Biochemist: A phenylalanine sits in a loop at this site on the exonuclease domain of Xenopus laevis RNA exonuclease 4. The target sequence is: TVAMDCEMVGVGMDGEESILARVSIVNLFGKCVYDKYVKPTERVTDYRTAVSGIRPEDVKKGEPFKVVQKEVSEILRGRTLVGHAVHNDLKILFLDHPKKAIRDTQKYKPFKQKVKSGRPSLKLLCEKILNVKVQTGEHCSVQDAQAAMRLY

The starting minibinder is: SLELISRLFAQFGRVPTEENGRAALEEIVRARREGKISAREYRSFLRMAKRLLKINGFSEETYRRLLREVQ

A model of the two together, with the target as the first chain:
């Protein structure tokens, strides 16, 4: 079992489109087993740093997308994948994963009922279920993956 | 439809051939034509497909050609 979270940056004229900029994976014990920045395949027009925590220097030395995609695919193969709204992460990676092997904290009905939200944020779930605050500033994909694992 | 598009994107990523790229574009166009995705979703999926083709070494001309062929 592993948890995954991604950070994205904006490309295109208005920074409206998203591309992958960082992927972090932690094991069942919350230990980081993968954490890579991804070299942009297009000019970045909005690093979204206030949320993403991504800066130009982080991605300038990042790994090629195809390398990260392959490495992540191998780590996920045959494992239960934990995440928050993790289909968005899979989509930006252009990967699939067996639905029966996905545990999405955003879709877990008991959490939705307890916080009275159909699409609760990770921040809200951590506050209400774990009684901890996360994402108090820039997001960190390692911390966010760890949070999803704790909710698991 | 959304699940099929995601699977076809993943298949193209694993085996990046023109045939697999075409298959993903065909499903995006079909899903839009059949009303299974919104105009906003359609544009988003096309941008994703274009990016995925570029990442896998295909030219923008190839993207435009394949899209024309499936429309």
């Amino acid at each position: 079992t592993v948890a995954m979270d991604c950070e994205m940056v904006g490309v295109g004229m208005d920074g409206e489109e998203s591309i992958l900029a960082r992927v972090s994976i932690v094991n069942l014990f919350g230990k980081c087993v993968y954490d890579k920045y991804v070299k942009p395949t297009e000019r970045v027009t909005d690093y979204r740093t206030a949320v993403s925590g991504i800066r130009p220097e982080d991605v300038k030395k990042g790994e090629p997308f195809k390398v990260v995609q392959k490495e992540v695919s191998e780590i996920l193969r045959g494992r239960t994948l934990v995440g928050h709204a993790v289909h968005n992460d899979l989509k930006i990676l252009f990967l699939d994963h067996p639905k029966k092997a996905i545990r999405d904290t955003q879709k877990y009905k008991p959490f939705k009922q307890k916080v009275k939200s159909g699409r609760p944020s990770l921040k809200l779930l951590c506050e209400k279920i774990l009684n901890v605050k996360v994402q108090t500033g820039e997001h960190c994909s390692v911390q966010d993956a760890q949070a999803a694992m704790r909710l698991y | 439809s959304l699940e099929l598009i995601s699977r076809l994107f993943a298949q193209f990523g694993r085996v990046p051939t023109e045939e697999n790229g075409r298959a993903a574009l065909e499903e995006i166009v079909r899903a839009r034509r059949e009303g299974k995705i919104s105009a906003r979703e359609y544009r988003s999926f096309l941008r994703m497909a274009k990016r995925l083709l570029k990442i896998n070494g295909f030219s923008e001309e190839t993207y435009r050609r394949l899209l024309r062929e499936v429309q």

How does it meet that ring?

Structural biologist: The binder's Phe9, on helix 1, and Met48 and Leu52, on helix 3, gather around the ring, the target's Phe94. Both helices also form salt bridges with the target. Every structure and binding outcome here comes from prediction, and none is measured.

Biochemist: What does the first trial, A10S+I55V, do?

Structural biologist: It gives a large predicted loss. Originally, the binder's Ala10 rests against target Leu95 and Asp96, and its Ile55 against target Thr41, Phe65 and Lys66. The variant cannot be placed reliably, so either added polarity or lost bulk could be responsible. The starting design remains the running best.

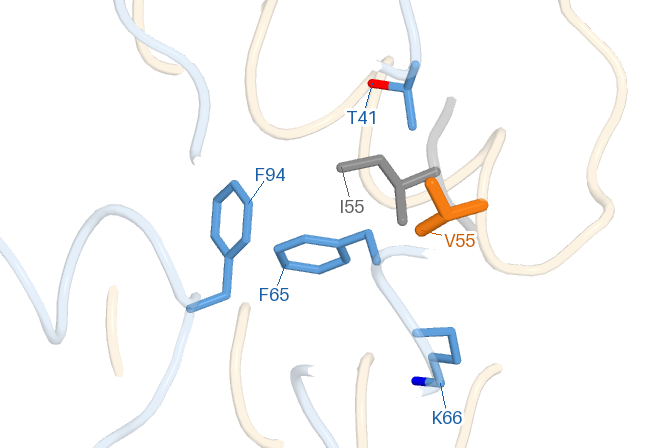
I55V is shown near target Thr41, Phe65 and Lys66, with the old side chain gray, the new one orange and target residues blue. Dashes in these pictures mark polar contacts in a single prediction; only those that persist from model to model count as bonds in the text.

Biochemist: And S6D+F45E+K54R?

Structural biologist: That is a far better predicted binder and becomes the running best. The binder's Ser6 and Phe45 have no stable partners, whereas both new acids form salt bridges with target Lys91, and Asp6 also hydrogen-bonds to target His87. Where the binder's Lys54 only grazes target Thr41, arginine hydrogen-bonds to that residue's backbone and pairs with target Glu42. Complementary charge probably helps, though no single change can take the credit.

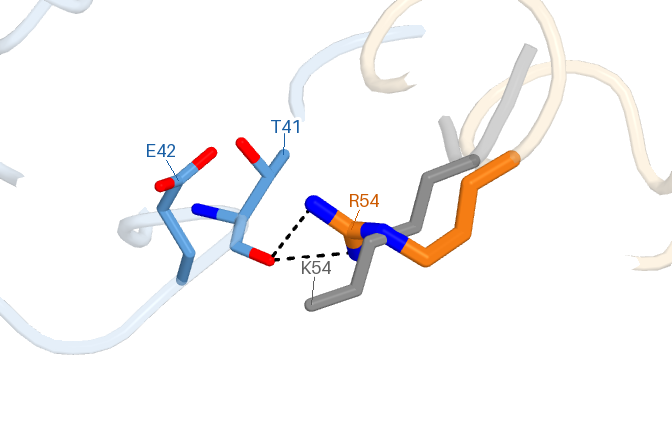
K54R is shown with target Thr41 and Glu42.

Biochemist: How does D6T+A10S+N56K compare with that?

Structural biologist: It is far inferior by the score, with no dependable binding arrangement. Threonine removes an acid facing target Lys91, serine adds polarity beside target Leu95, and lysine replaces the binder's Asn56, which hydrogen-bonds to target Lys66. Repulsion between the lysines may contribute.

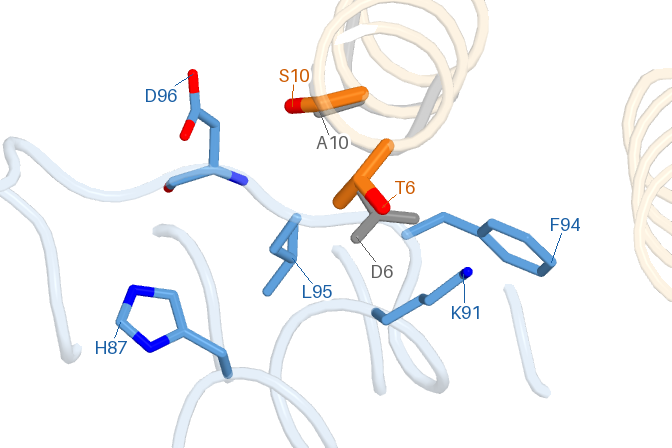
A10S and D6T appear with target His87, Lys91, Leu95 and Asp96.

Biochemist: What about F9N+R51D?

Structural biologist: Predicted binding is greatly reduced, and the binder's placement is uncertain. It gives up the ring lying against target Phe94, along with an arginine that bridges target Glu17 and Glu42 and touches target Ile19. An aspartate between those acids would probably be repelled.

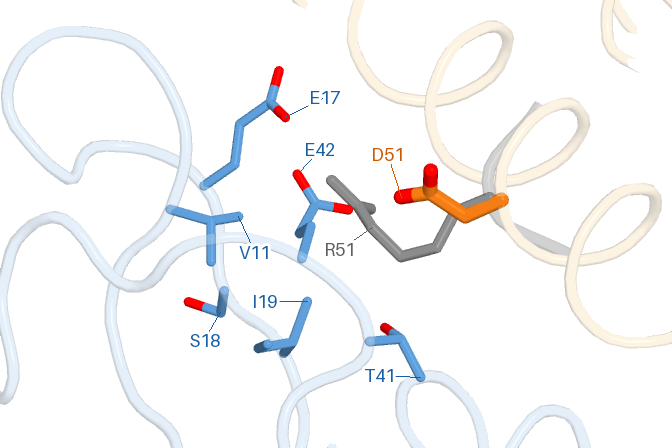
R51D is laid onto the earlier design's pose, near target Glu17, Ile19 and Glu42.

Biochemist: What happens with N56D alone?

Structural biologist: A large predicted loss follows. The binder's Asn56 hydrogen-bonds to target Lys66, so an acid might seem a natural partner, yet no convincing complex emerges. The contacts don't explain why.

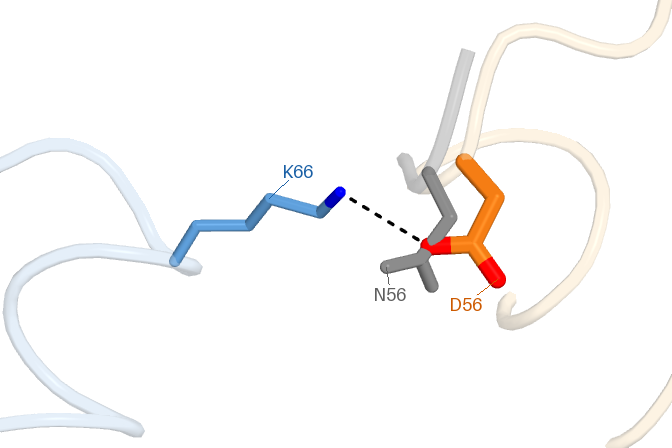
N56D is shown beside target Lys66.

Biochemist: And F9W+M48V?

Structural biologist: This is a poorer predicted binder. Despite its size, tryptophan only brushes target Phe94. Valine still meets that ring but lacks methionine's contact with target Lys91. Both changes appear to loosen the packing.

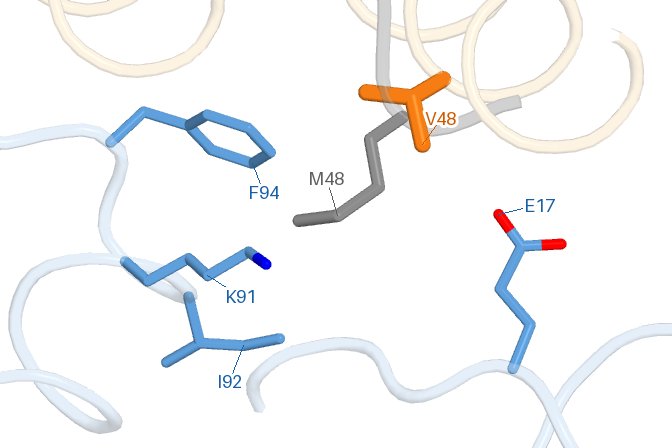
M48V appears with target Glu17, Lys91, Ile92 and Phe94.

Biochemist: What does G13A do?

Structural biologist: Predicted binding is improved, and the change carries forward. The binder's Gly13 lightly touches target Lys66, while alanine lightly touches target Gln69 and Phe94. Such faint contacts explain little, but alanine may steady helix 1, since it favors helices more than glycine does.

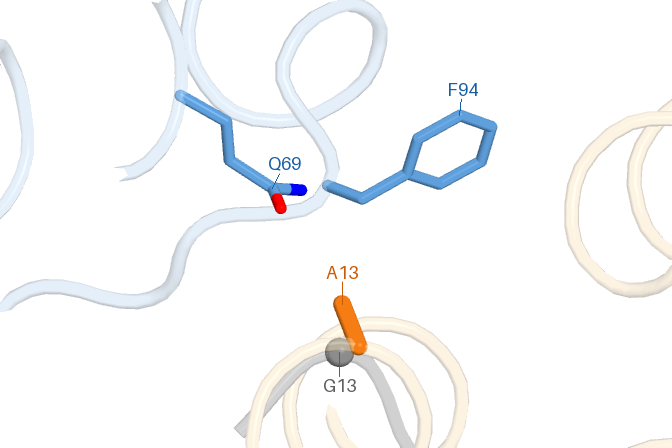
G13A is shown near target Gln69 and Phe94.

Biochemist: How does R7L+F9D+I55G fare?

Structural biologist: It is far inferior by the score and has no trustworthy placement. Removing the binder's Arg7 could ease repulsion from target Lys99. However, aspartate puts charge where a ring meets target Phe94, and glycine removes the side chain lying against target Phe65. Those costs plausibly outweigh any relief.

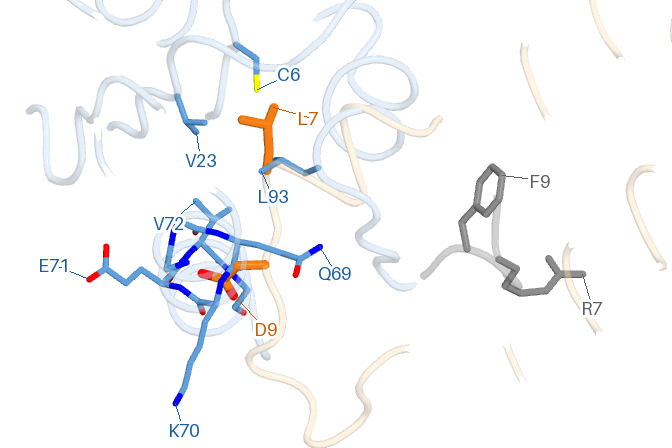
F9D and R7L are laid onto the earlier design's pose, with target residues including Gln69, Lys70 and Leu93.

Biochemist: And I55R by itself?

Structural biologist: Predicted binding is sharply reduced, with no reliable complex. The binder's Ile55 nestles among target Thr41, Phe65 and Lys66. A long, positive side chain probably fits poorly against an aromatic ring with a lysine next door.

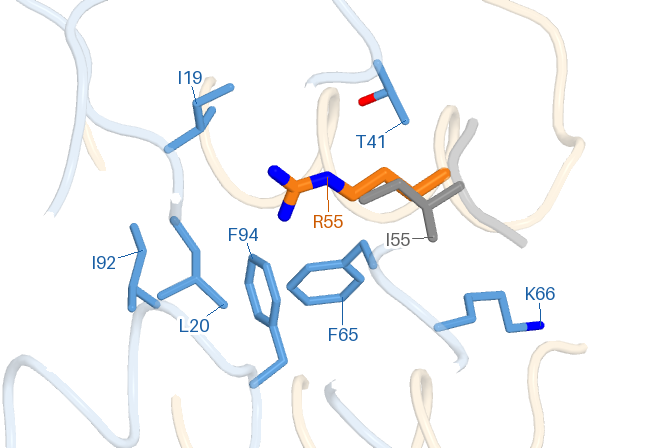
I55R is shown among target Thr41, Phe65, Lys66 and their neighbors.

Biochemist: What comes of E45D+R54Y?

Structural biologist: It brings a predicted loss. The shorter acid keeps the salt bridge to target Lys91, while tyrosine gives up arginine's bridge to target Glu42 and finds no lasting partner. That missing pair may matter, but the trial doesn't separate the changes.

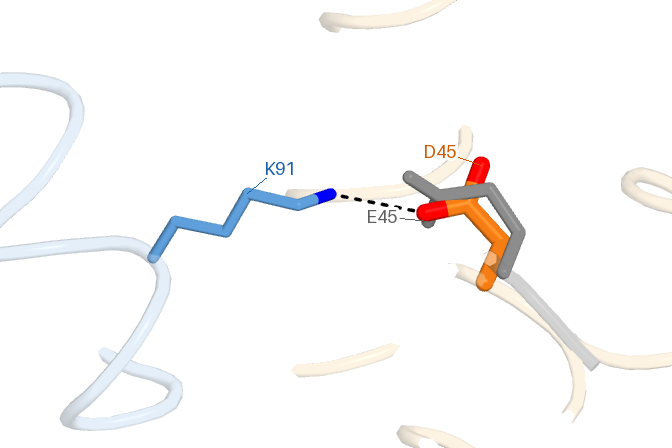
E45D appears beside target Lys91.

Biochemist: And D6K+I55L?

Structural biologist: The variant is a much poorer predicted binder. Lysine merely skims target His87 and Lys91, losing aspartate's hydrogen bond and salt bridge. Leucine retains isoleucine's contacts with target Thr41 and Phe65, but not Lys66. The charge reversal is a likely cause, though the altered branching may also count.

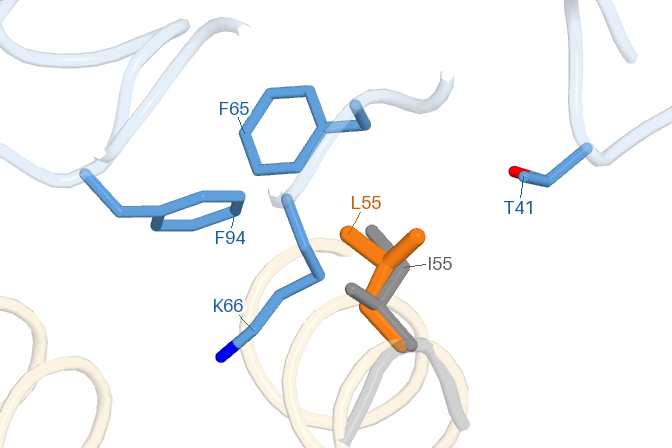
I55L is shown with target Thr41, Phe65, Lys66 and Phe94.

Biochemist: What about R47N+R51K+L52F, all on helix 3?

Structural biologist: The predicted loss is large. Asparagine trades a salt bridge to target Glu17 for a hydrogen bond. Lysine still pairs with target Glu17 and Glu42 but misses Ile19, and phenylalanine reaches target Phe65 as well as Phe94. Elsewhere, the binder's Asp6 loses its packing against target Lys91, and its Arg54 loses the bridge to target Glu42, suggesting a shifted fit.

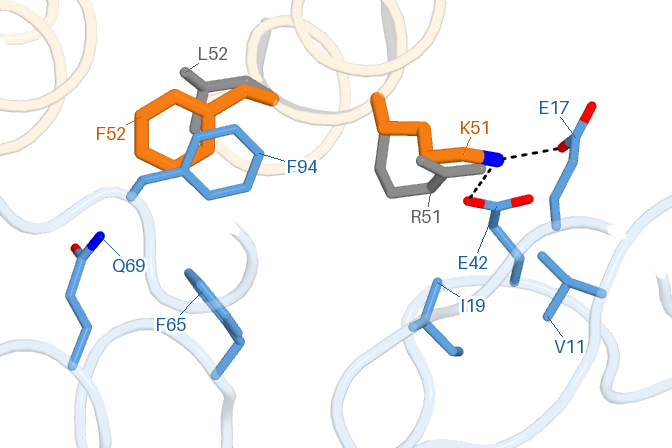
R51K and L52F appear with target Glu17, Ile19, Glu42, Phe65 and Phe94.

Biochemist: How does E45Q+M48Y+N56D turn out?

Structural biologist: By the score it is far inferior. Glutamine reduces the salt bridge with target Lys91 to a hydrogen bond, and the binder's Asp6 stops packing against that lysine. Tyrosine keeps methionine's partners. Target Lys66 gains a salt bridge from the binder's Asp56 and a backbone hydrogen bond with its Ala13, so new bonds don't guarantee a gain. N56D, already costly alone, may be responsible.

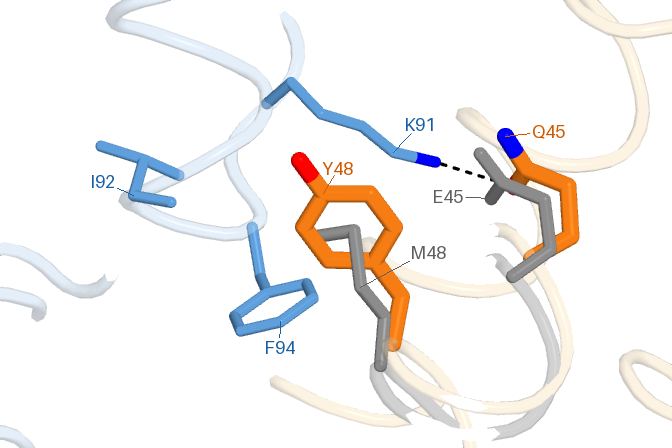
M48Y and E45Q are shown with target Lys91, Ile92 and Phe94.

Biochemist: And E34A+L52A?

Structural biologist: That gives a predicted gain and becomes the running best. Binder position 34, on helix 2, has no persistent target contact either way, and alanine at 52 still meets target Phe94. The binder's Ala13 gains a backbone hydrogen bond to target Lys66, while its Arg54 loses the bridge to target Glu42. The helices may settle differently, but the cause is unclear.

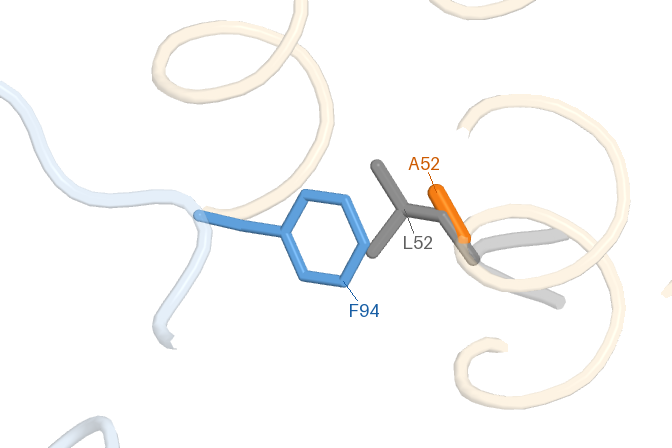
L52A is shown beside target Phe94.

Biochemist: What does I55V do alone?

Structural biologist: Predicted binding is essentially unchanged, so the running best keeps isoleucine. Valine holds target Thr41 and Phe65 but leaves Lys66, which the binder's Asn56 now leans against. This points to A10S as the trouble in the first trial, although the surrounding design differs.

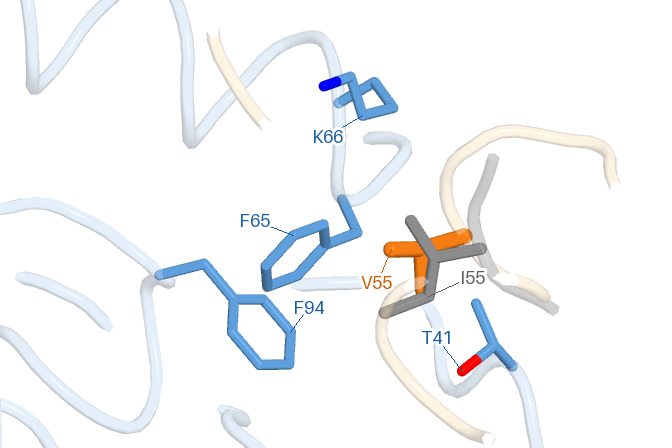
I55V appears with target Thr41, Phe65, Lys66 and Phe94.

Biochemist: And I5D+N56E?

Structural biologist: Predicted binding is greatly reduced, leaving no credible placement. The binder's Ile5 only grazes target Lys91, while its Asn56 hydrogen-bonds to target Lys66. Charge at binder position 56 again accompanies a loss, though aspartate could also unsettle helix 1.

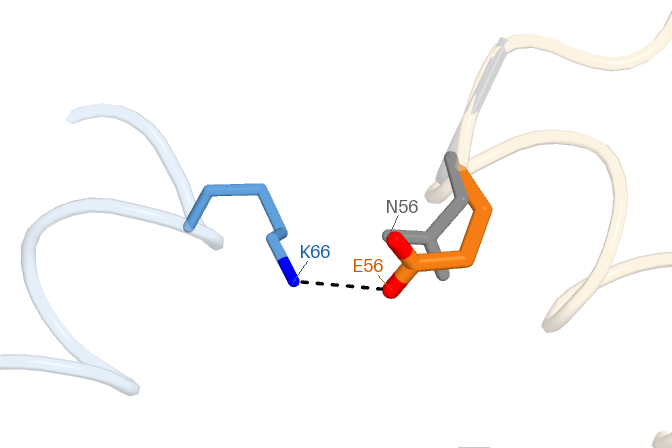
N56E is shown beside target Lys66.

Biochemist: What about I5V+A52L?

Structural biologist: It is about level by the score, and the running best stands. Valine drops a faint contact with target Lys91, and leucine meets target Phe94 as alanine does. The binder's Arg54 regains its salt bridge as its Ala13 loses the backbone hydrogen bond, possibly an even trade. This cautions against crediting L52A alone for the earlier gain.

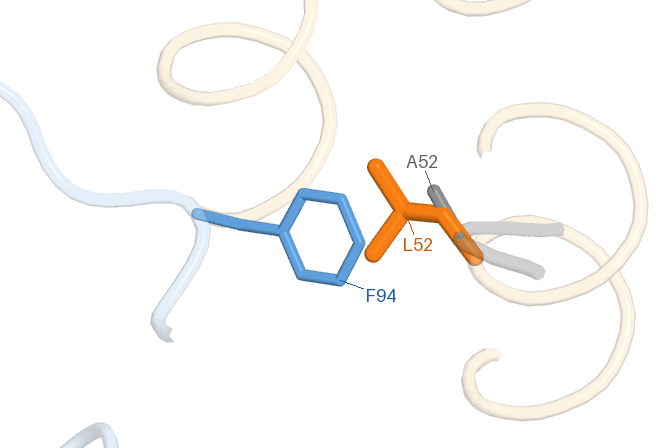
A52L appears beside target Phe94.

Biochemist: Which design is best overall?

Structural biologist: The one carrying S6D+G13A+E34A+F45E+L52A+K54R, a far better predicted binder than the start, with a confidently modelled interface: SLELIDRLFAQFARVPTEENGRAALEEIVRARRAGKISAREYRSELRMAKRALRINGFSEETYRRLLREVQ

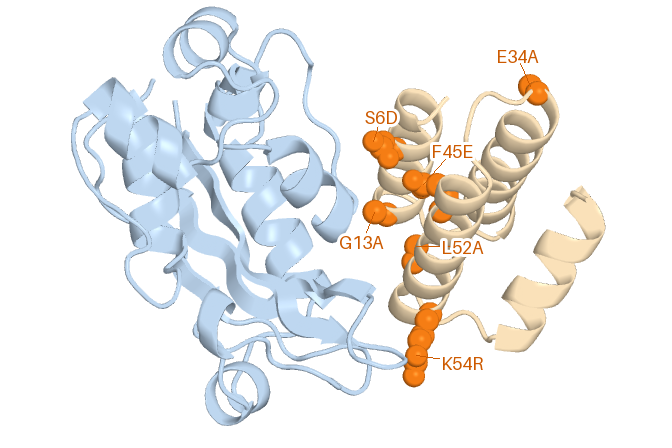
The whole final complex shows the target in pale blue and the binder in pale orange, with side chains that differ from the start as orange spheres.

Biochemist: So what does this target want from a binder?

Structural biologist: The predictions favor a nonpolar center bordered by matched charges. The binder's Phe9, Met48 and either alanine or leucine at 52 surround target Phe94. Isoleucine or valine at binder position 55 suits target Thr41 and Phe65. Alanine at 10 lies against target Leu95, and alanine is preferred to glycine at 13.

Around that center, they favor acids at binder positions 6 and 45 for target Lys91, arginines at 47 and 51 for the target's Glu17 and Glu42 patch, and neutral asparagine at 56 for target Lys66. The binder's Glu3 and Arg14 pair with target Lys99 and Asp96, respectively, though no trial tests them.

The clearest things to avoid are arginine at binder position 55 and aspartate at 56. Combined changes also argue, less directly, against polar residues at 9 and 10, a positive charge at 6 and a negative one at 51.